Researcher: The target is the copper chaperone PCu(A)C from Falsirhodobacter.

Target sequence: MFRTILTAAALLLAAPAFAHDGPHAMVEVAHGFARATLPGAPVGGAYLDLINRSDSDDRLTSVESAAAGRVDLHRMEMSGDTMRMAPMRDGLPLPAGETVSLSPSGMHLMLQDLAAPLREGETLTLELHFEHAAPVTVDLPILAPNADEAPMHHMH

Starting binder sequence: SNVDISGWSEEDQREYRRLQRDLRRSIRRFFFVLRRYREARRRAERGEPQEFAEEYGLTSDEVLMMLIFMLYRLLGYIIANIEQMERMERANA

Predicted starting complex, target first:
Amino acid sequence: MFRTILTAAALLLAAPAFAHDGPHAMVEVAHGFARATLPGAPVGGAYLDLINRSDSDDRLTSVESAAAGRVDLHRMEMSGDTMRMAPMRDGLPLPAGETVSLSPSGMHLMLQDLAAPLREGETLTLELHFEHAAPVTVDLPILAPNADEAPMHHMH
Amino acid sequence: SNVDISGWSEEDQREYRRLQRDLRRSIRRFFFVLRRYREARRRAERGEPQEFAEEYGLTSDEVLMMLIFMLYRLLGYIIANIEQMERMERANA
Repeated sequence: MFRTILTAAALLLAAPAFAHDGPHAMVEVAHGFARATLPGAPVGGAYLDLINRSDSDDRLTSVESAAAGRVDLHRMEMSGDTMRMAPMRDGLPLPAGETVSLSPSGMHLMLQDLAAPLREGETLTLELHFEHAAPVTVDLPILAPNADEAPMHHMH
Repeated sequence: SNVDISGWSEEDQREYRRLQRDLRRSIRRFFFVLRRYREARRRAERGEPQEFAEEYGLTSDEVLMMLIFMLYRLLGYIIANIEQMERMERANA
């Protein structure tokens, strides 16, 4: 009985890493950035990908930053003569195994009551809270006001 | 812009044309949002309901702040594109 349990555990540990998607309810942040603000801007924007690595659904429930009085999640889209603005008061669903993107053209984080301008070349720290996963703290590069994506790793 | 870029590298020509397209689109979007902001501002001053508030569950102040956010974002984008185009013009002069 004892030896049989160890043999079964050894076989499970020998499984390929790509087949081990345990129920860790882990969310990763990728490709994150903020855009620099103009002087006197009362608000700023942040963007990122949320990757639910678990096999269970989760939800981004809140975001906090020392740089802002509050951080809101909004959908804001424009197409021709139409504009859609919607708050995400119930948070952002993160389906199991999926990536959800916050981008300048869609859903984004709106930083309100900025403590100081977001300056290109500095970093923005966010603390993300989830329904199930442990909180995640990330440092986002602050890029040019026209940046569309985070930079790839750069070597000198 | 009357700048002749035909002598630039292929990569620089592609980037400059991209900046031009994005600039033109962003200017159109800026004036579209500006018109909506001025209307929303006028409604707020008159105590009238906002166009978006009922459909999306927004307060008047929330509508104004979201439009202000979009205006600042578009303006920053426009200025950055102009500055980048100017840097490319100097680098290729």

Modeller: All the structures and outcomes here are computed predictions, judged at the binding interface, rather than measurements.

Researcher: The first step is G76->A, in the binder's second helix. The starting design has no reliable placement on the target, so the glycine has no contacts to describe.

Modeller: The variant is a better predicted binder, and the mutation is kept. A definite pose appears, with A76 against target L38. Alanine probably steadies the helix while offering the leucine a small nonpolar surface.

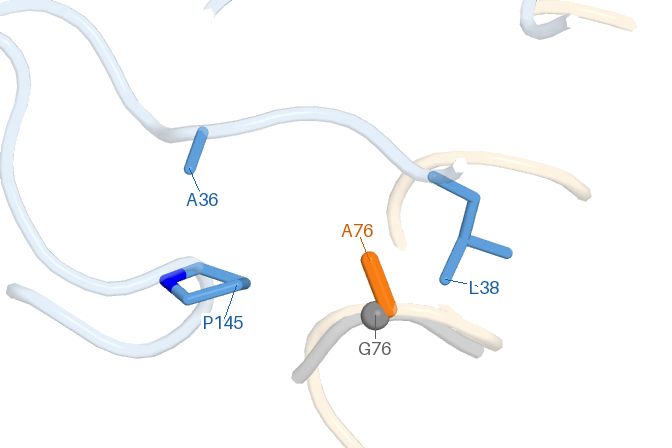
G76->A near target A36, L38 and P145, with the old side chain gray, the new one orange and target residues blue. In every panel, a dashed line is a polar contact in that particular model; the text counts only contacts that most of the models share.

Researcher: What about Y77->R next door, where the tyrosine lies against target R35 and N146?

Modeller: That is expected to be a far weaker binder and is dropped. No reliable pose remains. One possible cause is too much positive charge near target R35, since the binder already has R73 a helical turn away.

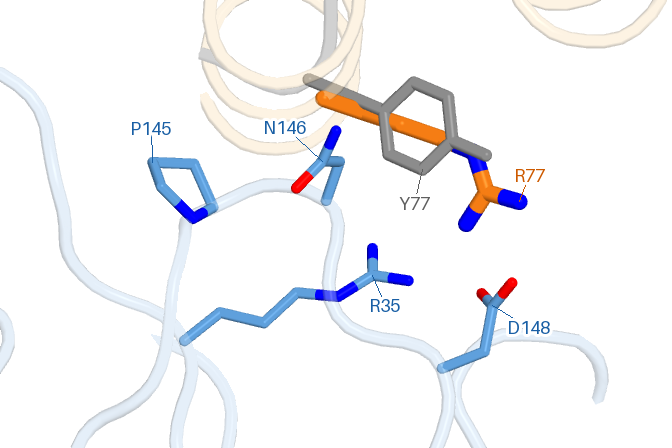
Y77->R, overlaid on the earlier pose, with target R35, P145, N146 and D148.

Researcher: In the first helix, L19->I replaces a leucine that only grazes target N146.

Modeller: Predicted binding is about the same, so L19 stays. Isoleucine makes no consistent target contact, but its similar nonpolar bulk may serve equally well within the binder.

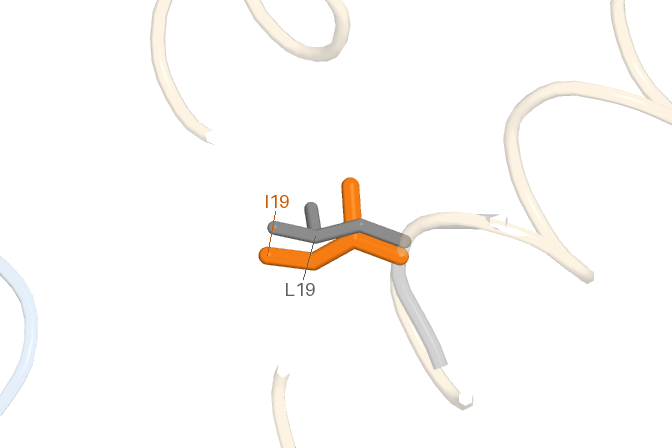
L19->I, with the old binder overlaid on the new pose and no target residue close enough to draw.

Researcher: Q84->H changes a second-helix glutamine that hydrogen-bonds to target N146. What happens?

Modeller: It gives a much poorer predicted binder, and Q84 is retained. The design loses its defined placement. Histidine's ring may be unable to reproduce the reach and bonding geometry of the flexible amide.

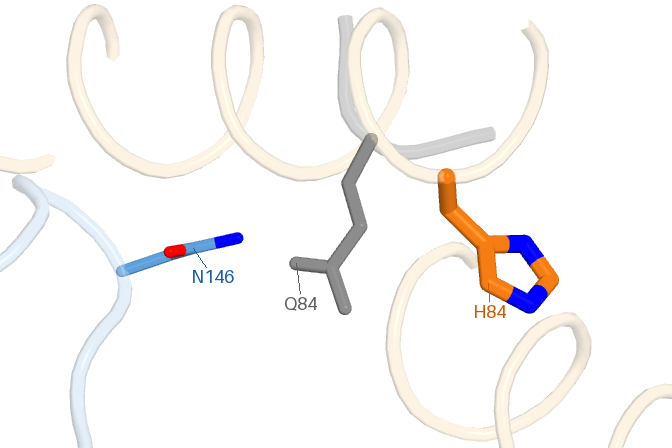
Q84->H, overlaid on the earlier pose, beside target N146.

Researcher: Next is E62->L/I68->L, also in the second helix. E62 forms a salt bridge with target R89, and I68 brushes target P42.

Modeller: This variant is expected to be a far weaker binder and is set aside. It cannot be placed with confidence. Losing the salt bridge is a plausible cause, though the two mutations are not separated here.

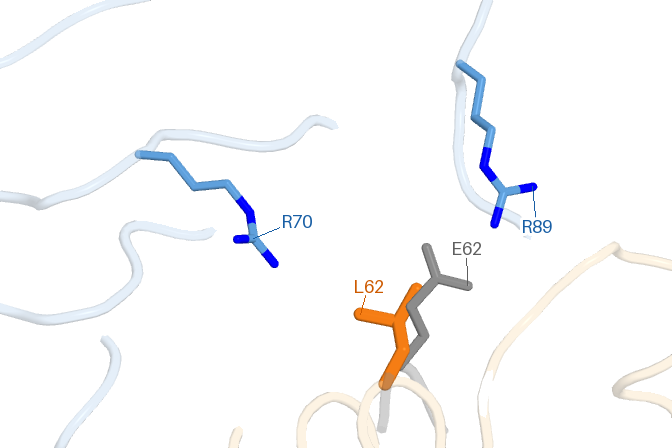
E62->L, overlaid on the earlier pose, with target R70 and R89.

Researcher: And A53->D/M65->P? A53 is in a loop, with no consistent target contact, while M65 in the second helix rests on target V43.

Modeller: The pair makes a far better predicted binder, now the best design so far. Neither new residue holds a target contact, but the pose shifts. Binder F69 and R73 meet target M85, binder R36 nears the like-charged target R84, and binder F32 leaves target M78, D81 and M83. Proline may reshape the early part of the helix, but neither mutation can be credited alone.

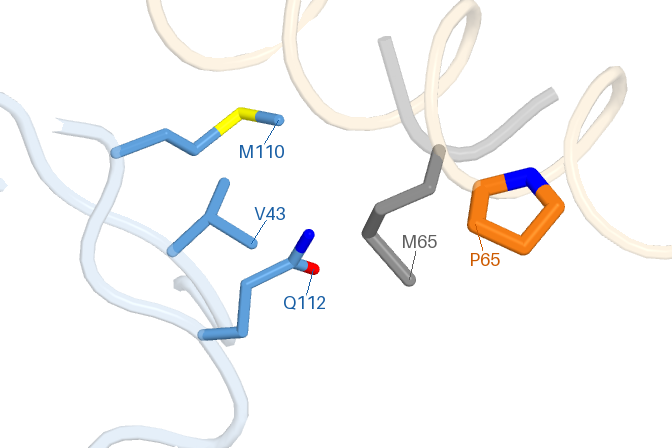
M65->P with target V43, M110 and Q112.

Researcher: L67->F enlarges a second-helix residue that has no regular contact with the target in this pose.

Modeller: It is a comparable predicted binder, so L67 remains. The ring finds no lasting partner on the target either, which may be why it matters little.

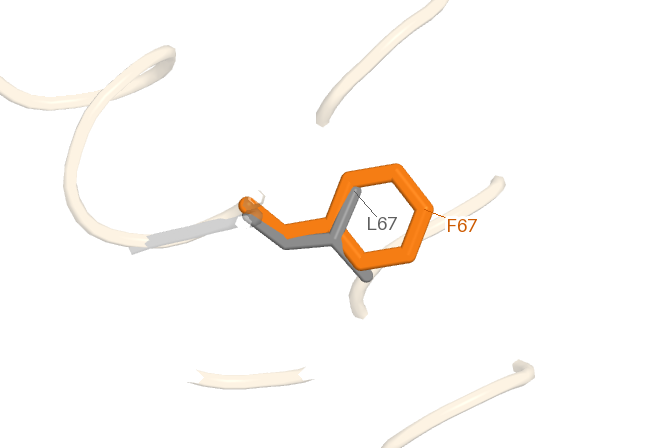
L67->F, with no target residue near enough to draw.

Researcher: How does M66->F/R73->D/Y77->R fare? Along the second helix, M66 touches target M85, and Y77 touches target R35 and N146. R73 sits near target R35, lies against target M83, M85 and P104, and hydrogen-bonds to that proline's backbone.

Modeller: The result is a poorer predicted binder and is not kept. F66 contacts target H74, M85 and M110, and D73 forms a salt bridge with target R35. R77, though close to that same arginine, pairs with target D148 and bonds to the backbone of target N146. Those pairings look favorable, so the ring at 66 may be disturbing nearby packing; binder F69 does lose target M85.

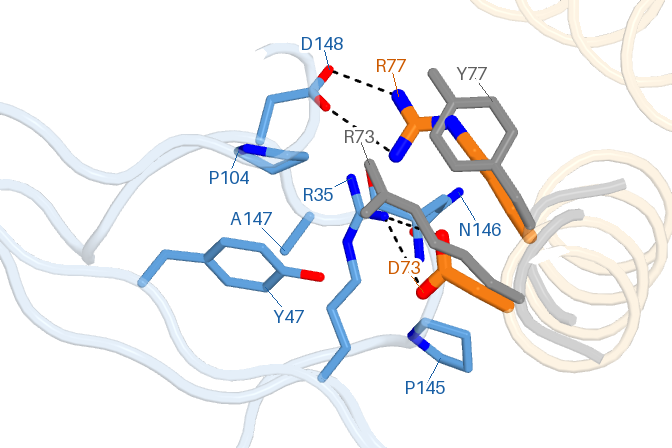
R73->D/Y77->R with target residues including R35, P104, N146 and D148.

Researcher: Then comes E51->D/R73->D/Y77->R. R73 and Y77 start with those same contacts, and loop residue E51 has no steady partner on the target.

Modeller: This one is expected to be a stronger binder, and all three mutations carry forward. D73 again pairs with target R35, and R77 with target D148 and the N146 backbone, while D51 makes no lasting contact. The pose shifts, returning binder F32 to target M78, D81 and M83. An acid at 73 probably makes R77 tolerable by easing repulsion. This variant differs from the previous one at both 51 and 66, so neither position alone is shown to explain the reversal.

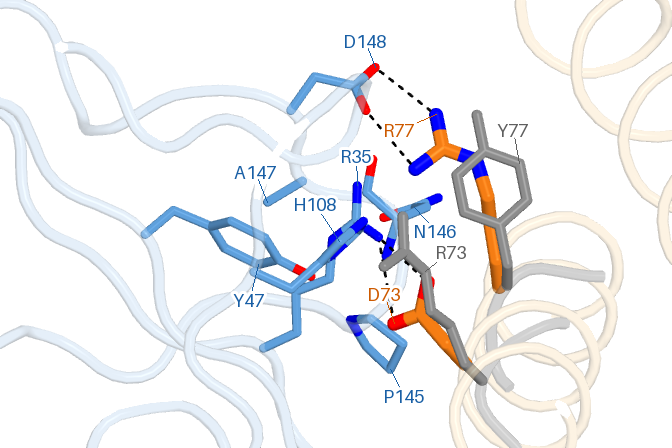
R73->D/Y77->R with target residues including R35, Y47, N146 and D148.

Researcher: What does R77->F do, given that arginine's links to target N146 and D148 and its closeness to target R35?

Modeller: It yields a poorer predicted binder, so R77 stays. Phenylalanine lies against target R35 and N146 but supplies neither the salt bridge nor the hydrogen bond. With D73 present, those polar links seem worth more than aromatic packing.

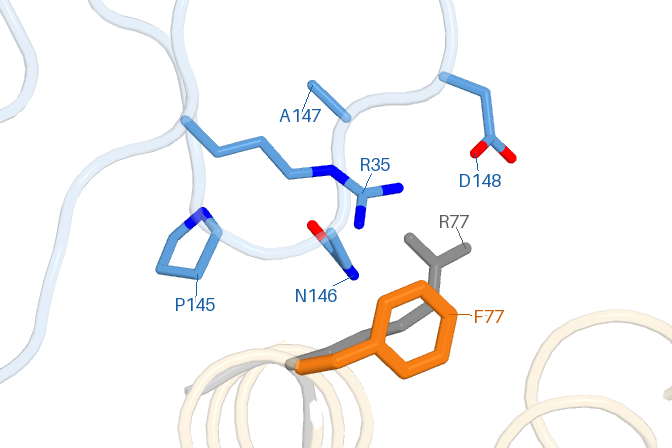
R77->F with target R35, P145, N146, A147 and D148.

Researcher: Consider F52->L/F69->Q/A76->W. Loop residue F52 touches target M83 and M85. In the second helix, F69 covers target V43, G44, G45, H108 and M110, and A76 meets target L38 and P145.

Modeller: A far weaker binder is expected, and the set is discarded. No dependable pose survives. Glutamine may cover the flat, glycine-lined patch poorly, and tryptophan may overfill the alanine's space, but the individual effects are unresolved.

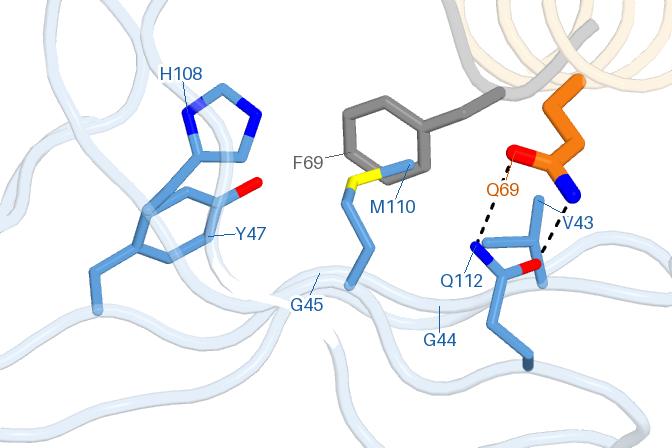
F69->Q with target residues including V43, G44, G45, H108 and M110.

Researcher: E62->K reverses the charge of the glutamate paired with target R89.

Modeller: That makes a poorer predicted binder, and E62 is retained. Lysine holds no target contact, although binder M70 gains target M78 and M83. The likely cost is the lost attraction to the target's arginine.

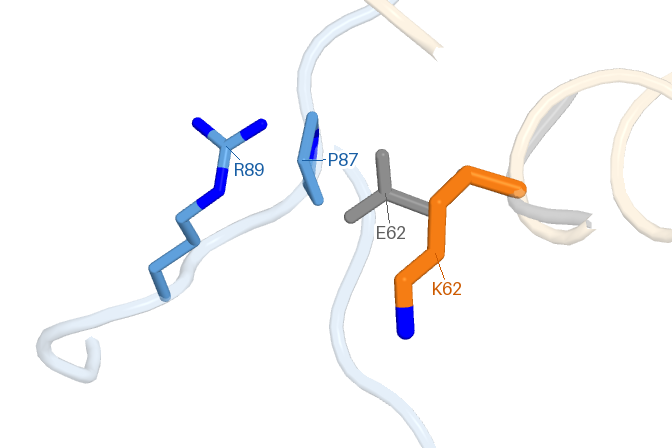
E62->K near target P87 and R89.

Researcher: What about L19->A? The leucine still only skims target N146.

Modeller: The alanine variant is expected to be a much weaker binder and is dropped. A19 has no regular target contact, and the pose shifts: binder F32 loses target M78, and binder Y56 loses target P87 and R89. Since isoleucine is tolerated, bulk here probably supports the binder's own fold.

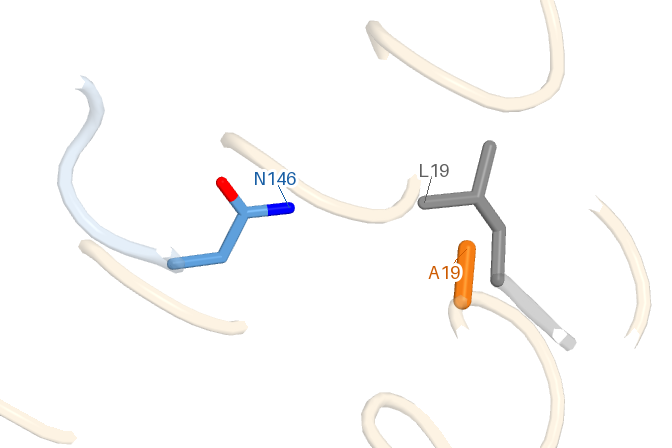
L19->A with target N146.

Researcher: Next is R29->K/L58->R/E62->Y. R29 in the first helix touches target M78, loop residue L58 rests on target M85 and P87, and E62 pairs with target R89.

Modeller: Together they give a poorer predicted binder, so none is kept. K29 still touches target M78, but R58 disengages. Y62 lies against target H74, M85, A86 and P87, hydrogen-bonding to the histidine and the alanine's backbone. These gains apparently fail to repay the lost salt bridge and leucine packing.

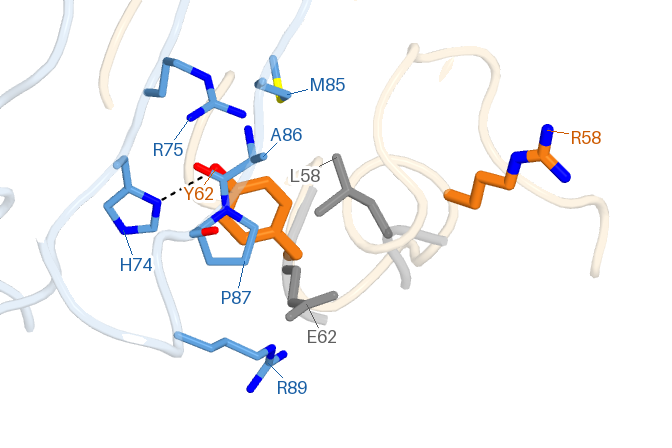
L58->R/E62->Y with target residues including H74, M85, P87 and R89.

Researcher: And Y72->N/R77->P/N81->F, all in the second helix? Y72 covers target A41, P42 and V43, R77 engages target N146 and D148, and N81 hydrogen-bonds to target N146.

Modeller: This is a far poorer predicted binder and is not carried forward. N72 hardly reaches the tyrosine's partners. P77 touches target P145 and N146, and F81 touches target N146, but their polar bonds are gone. Proline may also distort the helix here, though any of the three could contribute.

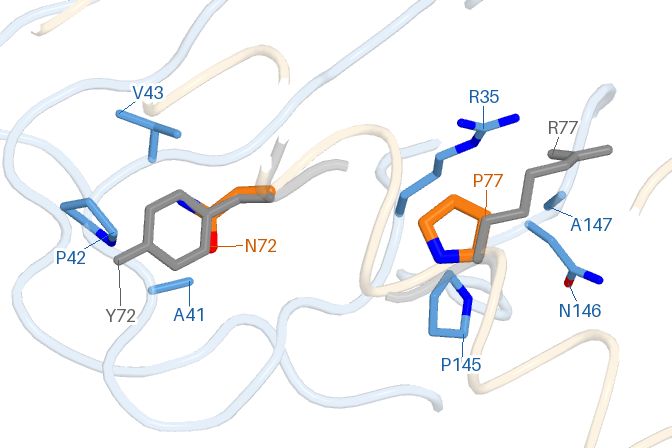
Y72->N/R77->P with target residues including A41, P42, V43, P145 and N146.

Researcher: How about F32->R/E62->Q/N81->G? F32 in the first helix lies across target M78, D81, T82 and M83. Binder E62 and N81 bond to target R89 and N146, respectively.

Modeller: It is expected to be a weaker binder than the best design so far, which stands. In a shifted pose, R32 touches target D81 and bonds to its backbone, Q62 merely grazes target R89, and binder G81 has no steady contact. Lost methionine packing and lost polar bonds may both matter.

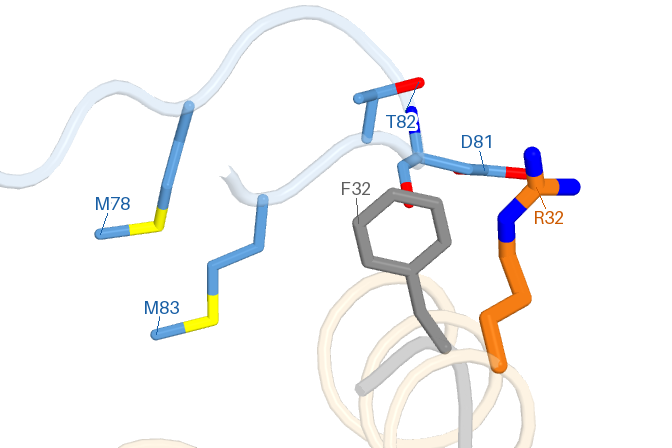
F32->R with target M78, D81, T82 and M83.

Researcher: L19->S puts a small polar residue where leucine lightly touches target N146.

Modeller: The outcome is a much poorer predicted binder, so leucine stays. Serine keeps no target contact, and binder F32, V33 and Y56 lose target M78, M83 and P87, respectively. As with alanine, these distant losses suggest a structural role for position 19.

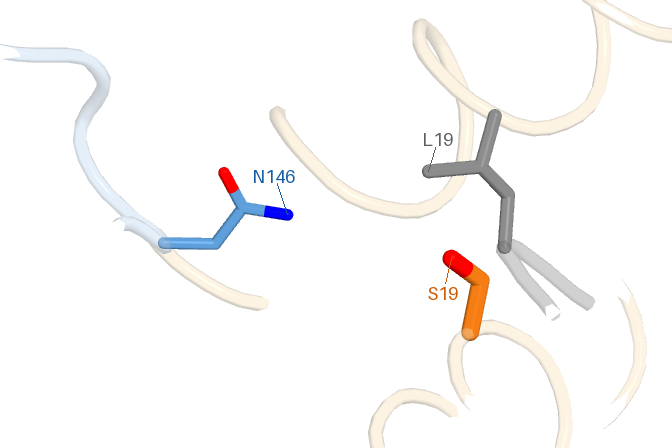
L19->S with target N146.

Researcher: A80->L enlarges a second-helix alanine that sits against target P145 and N146.

Modeller: That design is expected to be a far weaker binder and is set aside. Leucine touches the same two residues, but despite some gains elsewhere, binder R77 loses target N146 and binder Y72 loses target V43. The larger side chain probably keeps the helix from seating closely.

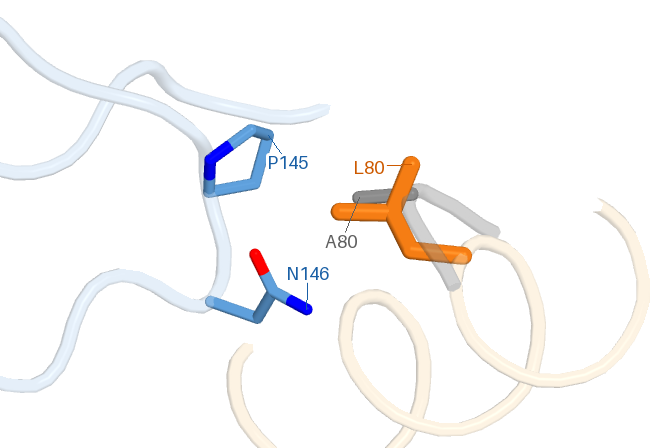
A80->L against target P145 and N146.

Researcher: Which design is best overall?

Modeller: The one carrying E51->D/A53->D/M65->P/R73->D/G76->A/Y77->R. It is a far better predicted binder than the start, with a confidently modelled interface.

Final sequence: SNVDISGWSEEDQREYRRLQRDLRRSIRRFFFVLRRYREARRRAERGEPQDFDEEYGLTSDEVLPMLIFMLYDLLARIIANIEQMERMERANA

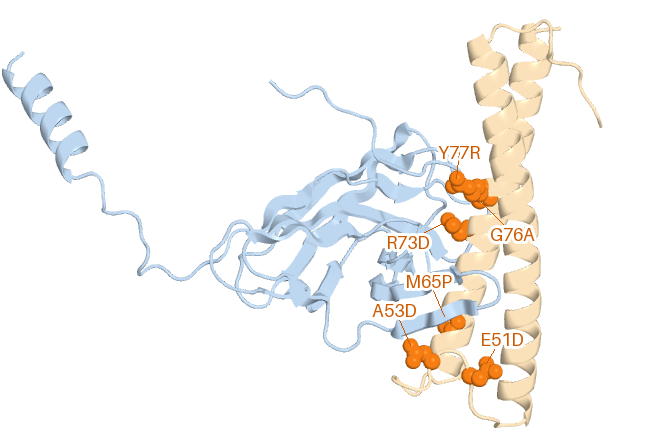
The final complex, with the target pale blue, the binder pale orange and side chains that differ from the start as orange spheres.

Researcher: So what does this target want from a binder?

Modeller: The predictions favor broad nonpolar packing bordered by matched charges. Binder F32, F52, L58 and M66 cover the target's methionine-rich strands around M78, M83 and M85, while the rings of binder F69 and Y72 cover the target from A41 to G45. These positions change only in combination, so their individual importance is less certain.

Among polar contacts, the predictions favor an acid at binder 62 for target R89, and binder D73 together with R77 for target R35 and D148. Binder N81 and Q84 offer amides to target N146. Alanine suits binder 76 and 80, where the helix passes close to target L38 and P145, and binder 19 calls for a bulky aliphatic residue despite hardly meeting the target. Binder D53 and P65 are favored as a pair, without steady contacts of their own.

In the binder, the predictions argue against shrinking residue 19, putting leucine at 80 or histidine at 84, removing the acid at 62, and introducing R77 while position 73 is still positive.